Engineer: The target's chain ends in a phenylalanine, an aromatic ring at the tip of a loop. The protein is an XRE-family helix-turn-helix transcriptional regulator from Pseudomonadota, and the binder is a 63-residue minibinder.

Target: MPTKTHVRTYLPATQEALELMGLEIAAARKARKWSETTLAERAGISRSSVQRIERGSPKAEVGMVFELASLLGIPLFGDDRRARLASSREKAPLLPQRIRTSKPKVSDEF

Starting binder: SEEEIRELESLIEFYKALYYFLDRLYEEARAAGDEEGMRRYGGLKREAKKFVRALKAQLRAAQ

Backbone model:
Amino acid sequence: MPTKTHVRTYLPATQEALELMGLEIAAARKARKWSETTLAERAGISRSSVQRIERGSPKAEVGMVFELASLLGIPLFGDDRRARLASSREKAPLLPQRIRTSKPKVSDEF
Amino acid sequence: SEEEIRELESLIEFYKALYYFLDRLYEEARAAGDEEGMRRYGGLKREAKKFVRALKAQLRAAQ
Repeated sequence: MPTKTHVRTYLPATQEALELMGLEIAAARKARKWSETTLAERAGISRSSVQRIERGSPKAEVGMVFELASLLGIPLFGDDRRARLASSREKAPLLPQRIRTSKPKVSDEF
Repeated sequence: SEEEIRELESLIEFYKALYYFLDRLYEEARAAGDEEGMRRYGGLKREAKKFVRALKAQLRAAQ
């Protein structure tokens, strides 16, 4: 138990999911031919933080993971805005006009 | 406390993002006929969803 009223806990499957996320981040970085140092510089974090995130460390700060995903075009949000930005580089211009606010698929079932 | 509330909100957002990432992998596996991927990612996303719900219950109790 933590010594403070900190309520963080790890699910049995959380480690595997974090490892999958880290692999996706590393693959996206390598596809862009970026070093870990380059990614760290662009994200404004240390190289060791990039390494921890790519390993799937449970100690990685949440905001750093989101920043790396955003820089690399990895969709982590329900409305897929960042996925559409990555897609638009691949010439799919019709999607943004149809998905503004008339498709409420973004509300999840949590 | 406000610190606890902020931390719970941050954790909720993180695990929601993890759920959506896993859901994308699941749908890609389904479209490709990848039965192993469907099983793996489906299980992982279900667990992430349960954890988000547990965190939301903790957030309510902290308010």

How does the binder meet that ring?

Analyst: All structures and outcomes here are computed, and none has been checked by experiment. The ring is target Phe110, and binder Lys16, Tyr19, Tyr20, Lys49, Val52 and Lys56 gather around it. The binder's first helix also lies against target Ala17, Leu20, Met21 and Phe66, while its second runs past target Leu11, Ala13 and Glu16. Each variant is made from, and compared with, the incumbent, the best design so far.

Engineer: What does E7A/F51D do to the binder?

Analyst: It is predicted to be harmful, and the model cannot place the variant reliably. Binder Glu7 has no lasting target contact, but Phe51 rests on target Leu11. A charged aspartate is probably a poor partner for leucine, though the two substitutions aren't separated.

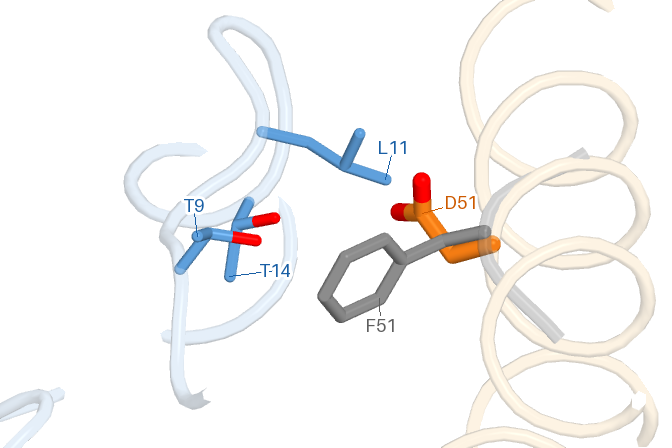
F51D overlaid on the earlier pose near target Thr9, Leu11 and Thr14, with the old side chain gray, the new one orange and target residues blue. Each close-up shows one of several predicted models, with close polar atoms joined by dashes; the discussion ignores those that don't recur across predictions.

Engineer: And E27L, in the first helix?

Analyst: It is predicted to be harmless, with no real gain. Neither side chain keeps in touch with the target. Binder Phe51 loses its contact with target Leu11, at no evident cost. The starting design remains the incumbent.

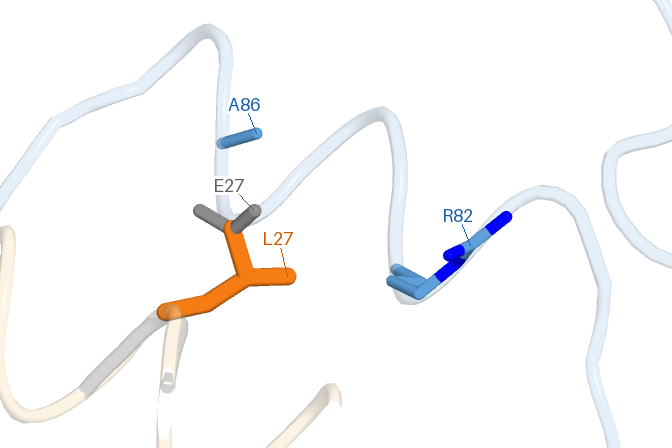
E27L near target Arg82 and Ala86, with the old binder overlaid on the new pose.

Engineer: What about A48K, in the second helix?

Analyst: That is computed to be unfavorable. Binder Ala48 makes no consistent contact, and with lysine the binding arrangement becomes uncertain. A long, charged chain may be hard to accommodate beside target Ala13 and Thr14.

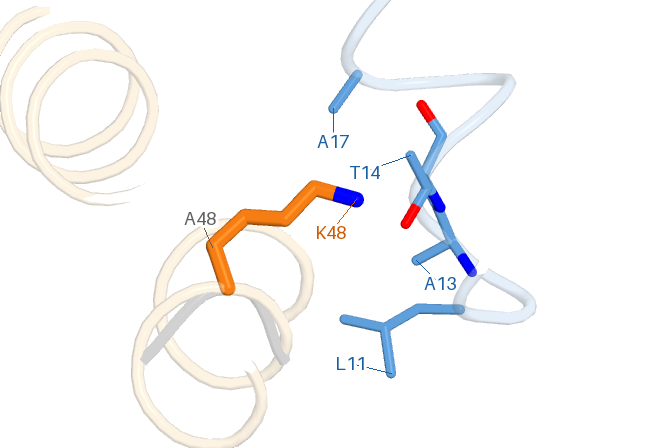
A48K overlaid on the earlier pose near target Leu11, Ala13, Thr14 and Ala17.

Engineer: How does E13F/A48H fare?

Analyst: It is predicted to strengthen binding greatly, and becomes the incumbent. Binder Glu13 only grazes target Phe66, whereas Phe13 packs against it, ring for charge. Binder His48 reaches target Ala13 and Thr14 and hydrogen-bonds to the threonine, which suggests its compact polar ring fits where lysine does not. The binder also shifts: its Phe14 trades target Val65 for Tyr10 and Thr14, and its Leu25 meets target Leu20. Neither substitution can be credited alone.

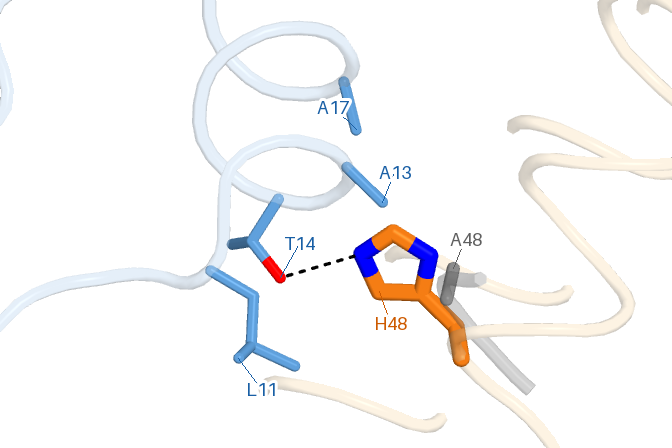
A48H with target Leu11, Ala13, Thr14 and Ala17.

Engineer: What happens with L18G/F21Y?

Analyst: The variant is far less likely to bind, by the model, and has no dependable placement. In the incumbent, binder Leu18 covers target Ala17, and binder Phe21 lies on target Leu20, Met21 and Glu24. Glycine removes a side chain and tends to loosen helices, while tyrosine brings a hydroxyl to a largely nonpolar patch. Either could be responsible.

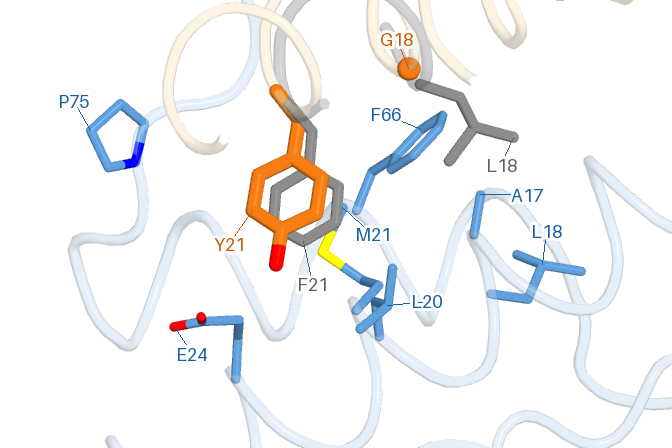
L18G/F21Y overlaid on the earlier pose near target Ala17, Leu20, Met21 and Glu24.

Engineer: And E47V/K49P?

Analyst: The pair is predicted to be very harmful. Binder Val47 keeps the glutamate's contact with target Ala13, but Pro49 only brushes target Glu109 and Phe110, where lysine lay against the ring. Binder His48 also loses target Ala13. Proline lacks a backbone NH and may distort the second helix, though valine could contribute.

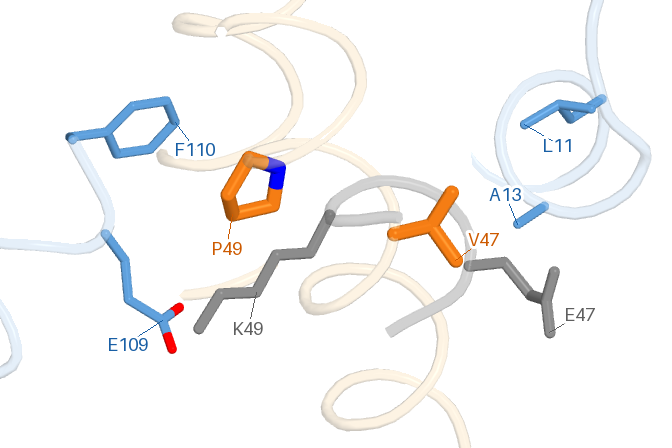
E47V/K49P with target Leu11, Ala13, Glu109 and Phe110.

Engineer: What of Y20R/K49Y?

Analyst: It is predicted to weaken binding. Binder Tyr20 touches target Phe77 and Phe110 and hydrogen-bonds to Asp108; arginine retains only Phe77. Binder Tyr49 still meets target Phe110. As the binder shifts, its Phe21 gains target Leu76, but its Phe14 loses target Tyr10 and its Lys56 loses a hydrogen bond to the Phe110 backbone. A looser hold on the target's tail may be the cost.

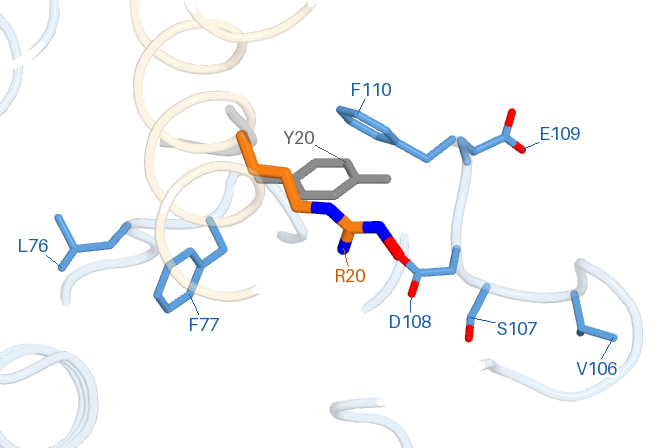
Y20R with target Phe77, Asp108 and Phe110.

Engineer: How does L44Y compare?

Analyst: It is computed to be unfavorable. Leucine and tyrosine both sit against target Ala13 and Glu16, so the contacts don't explain the difference.

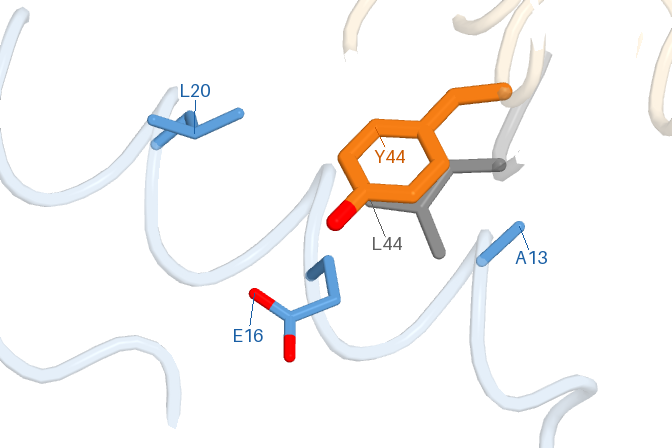
L44Y with target Ala13, Glu16 and Leu20.

Engineer: What does L22S/R24Y do?

Analyst: It is predicted to weaken binding severely, leaving the docking uncertain. Binder Leu22 normally contacts target Ala17, and binder Arg24 lies along target Pro75. Serine gives up nonpolar bulk, and tyrosine removes a positive charge near target Glu24. Both are plausible costs.

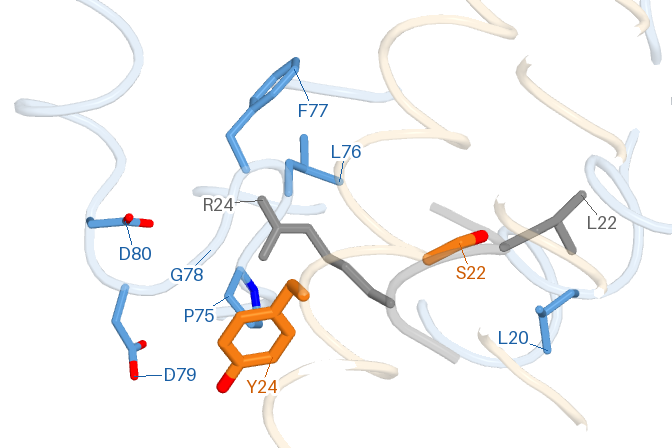
L22S/R24Y with target Leu20, Pro75, Leu76 and Phe77.

Engineer: And Y41L?

Analyst: By the model, that variant is much less likely to bind. Binder Tyr41 presses on target Leu20, which leucine hardly reaches. Being hydrophobic is apparently not enough here without the ring's length.

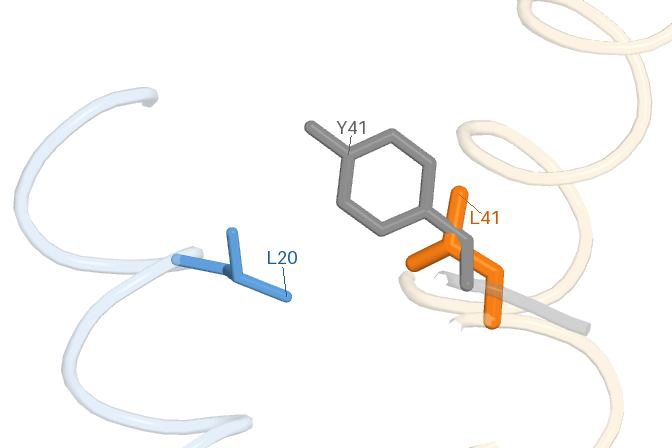
Y41L with target Leu20.

Engineer: What about L22F/L25I?

Analyst: It is computed to be strongly unfavorable, and no trustworthy complex emerges. Binder Leu22 and Leu25 contact target Ala17 and Leu20, respectively. Both replacements remain nonpolar, so shape is the likely issue: phenylalanine is bulkier, and isoleucine branches closer to the backbone.

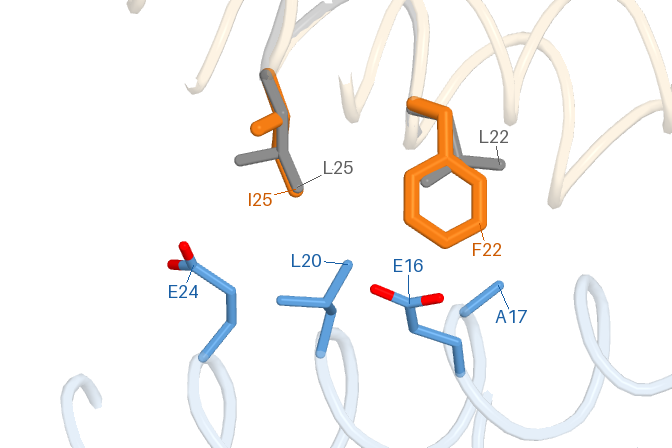
L22F/L25I overlaid on the earlier pose near target Glu16, Ala17, Leu20 and Glu24.

Engineer: How does F51I fare?

Analyst: It is predicted to be helpful, and joins E13F/A48H in the new incumbent. Isoleucine rests on target Leu11 just as phenylalanine does. A smaller aliphatic side chain may nest better against the leucine, but the contacts alone don't show why.

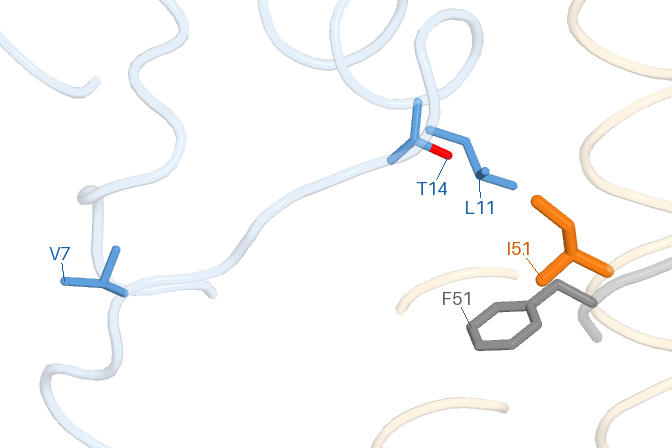
F51I with target Val7, Leu11 and Thr14.

Engineer: What does E27L do on this incumbent?

Analyst: It is again predicted to be harmless, but no better, and isn't kept. Binder position 27 stays out of regular contact with the target, whichever side chain it carries.

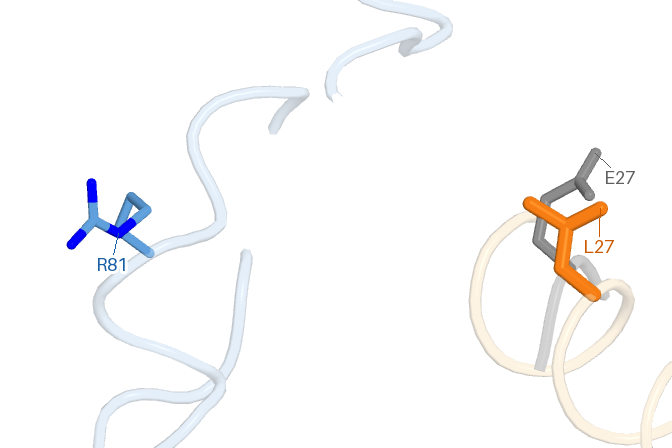
E27L near target Arg81.

Engineer: And Y15I?

Analyst: Binding is predicted to weaken. Binder Tyr15 lies against target Thr14, while isoleucine only skims it. Binder Phe14 loses that threonine too, and a new contact between binder Leu18 and target Leu18 doesn't compensate. The shorter side chain seems to leave the threonine less well covered.

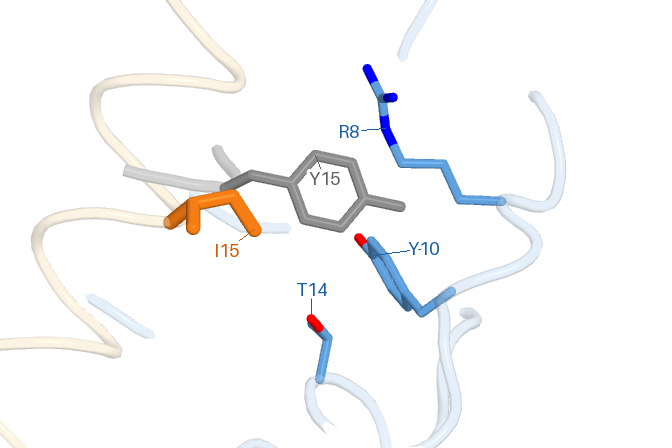
Y15I with target Arg8, Tyr10 and Thr14.

Engineer: What happens with Y15F/R40Y?

Analyst: That pair is predicted to be highly harmful, and the model settles on no clear arrangement. Binder position 15, beside target Thr14, loses only a hydroxyl. Binder Arg40 forms a salt bridge with target Glu16 and touches target Leu20, and tyrosine cannot supply its charge. I suspect the lost bridge, but neither substitution appears alone.

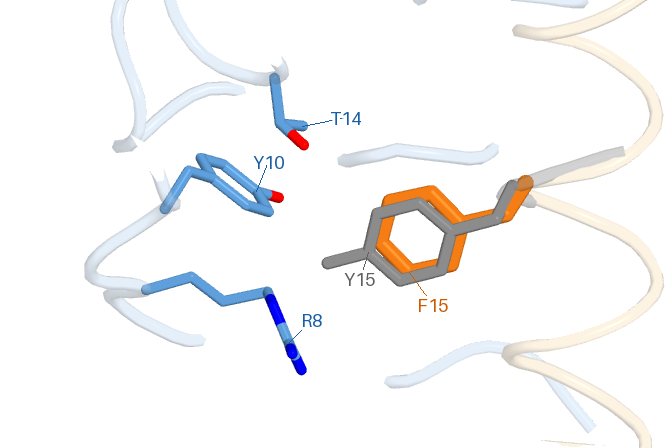
Y15F overlaid on the earlier pose near target Arg8, Tyr10 and Thr14.

Engineer: What about L18D?

Analyst: It is computed to be very unfavorable, with no reliable placement. Binder Leu18 covers target Ala17, close to target Leu18 and Met21. Aspartate would bury a charge in nonpolar surroundings. Together with the glycine-containing variant, this suggests the position needs hydrophobic bulk.

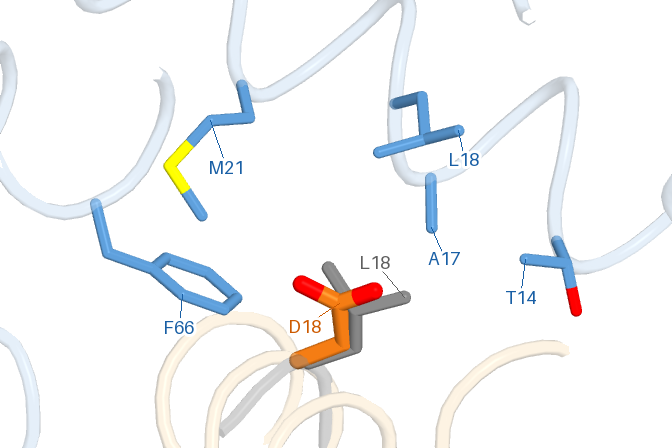
L18D overlaid on the earlier pose near target Ala17, Leu18 and Met21.

Engineer: How does Y41H/K56L compare?

Analyst: It is less likely to bind, by the model. Binder His41, like leucine earlier, scarcely reaches target Leu20. Binder Lys56 only grazes target Phe110 in the incumbent, and Leu56 leans on target Asp108 instead as the binder shifts. Lost reach at position 41 would fit both variants there, though position 56 may matter too.

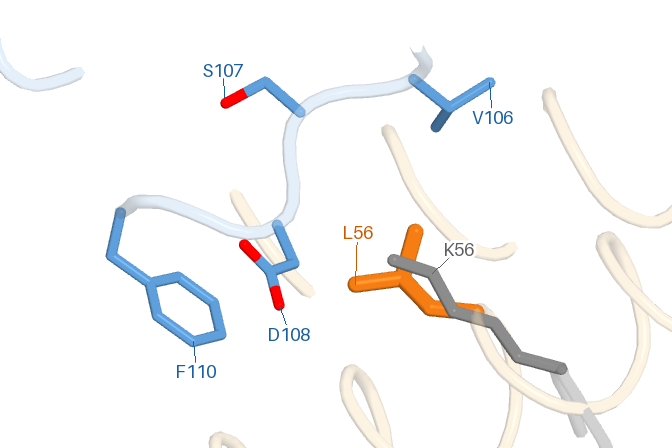
K56L with target Val106, Ser107, Asp108 and Phe110.

Engineer: And F14V/L44W?

Analyst: It is predicted to weaken binding sharply, and the complex is left poorly defined. Binder Phe14 spans target Tyr10, Thr14, Leu18, Val62 and Phe66, a patch valine is probably too small to fill. Tryptophan may also crowd target Ala13 and Glu16, where tyrosine already fares worse than binder Leu44.

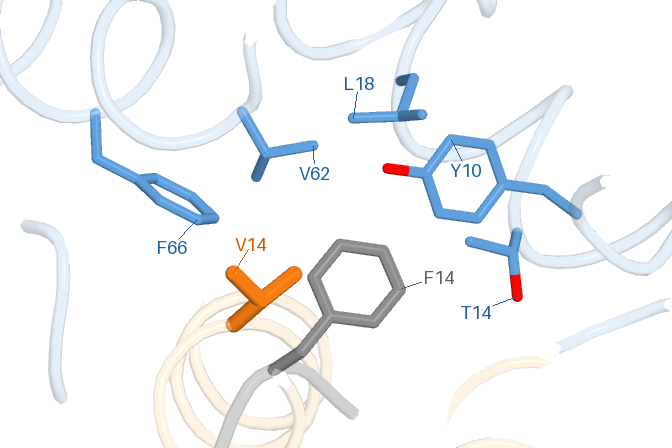
F14V with target Tyr10, Thr14, Leu18, Val62 and Phe66.

Engineer: Which design comes out best overall?

Analyst: The one carrying E13F/A48H/F51I. It is far more likely to bind than the starting design, by the model, and its interface is predicted with confidence.

Final binder: SEEEIRELESLIFFYKALYYFLDRLYEEARAAGDEEGMRRYGGLKREHKKIVRALKAQLRAAQ

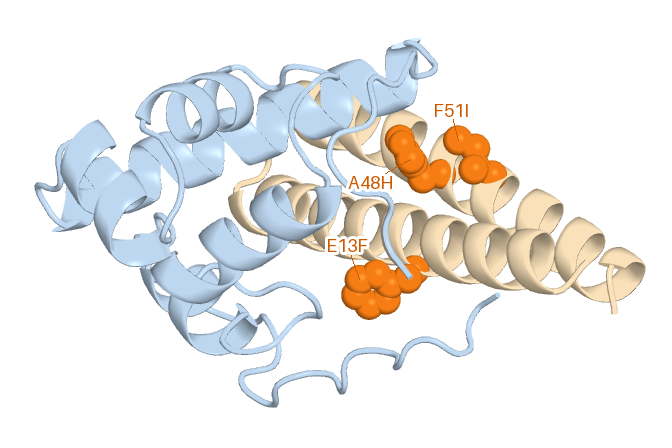
The whole final complex, with the target pale blue, the binder pale orange and side chains that differ from the start as orange spheres.

Engineer: So what does this target want from a binder?

Analyst: The predictions favor a closely fitted, mostly nonpolar face. On the binder's first helix, that means phenylalanine at 13 against target Phe66 and Phe77, phenylalanine at 14 and 21, and tyrosine at 15 over target Thr14. Leucines at 18, 22 and 25 cover target Ala17 and Leu20, and Tyr20 meets target Phe77.

On the second helix, they favor a long aromatic at 41 reaching target Leu20, leucine at 44, and isoleucine at 51 on target Leu11. Binder Lys49 and Val52, with Lys16 and Tyr19 from the first helix, enclose target Phe110. Polar residues have specific partners: binder His48 hydrogen-bonds to target Thr14, and binder Arg24 and Arg40 pair with target Glu24 and Glu16. Binder position 27 accepts either glutamate or leucine.

Single substitutions argue against aspartate at 18, lysine at 48, shorter side chains at 15 or 41, and tyrosine at 44. Less directly, the paired ones warn against glycine or proline within the helices, aspartate at 51, shrinking Phe14, reshaping the leucines and giving up either arginine.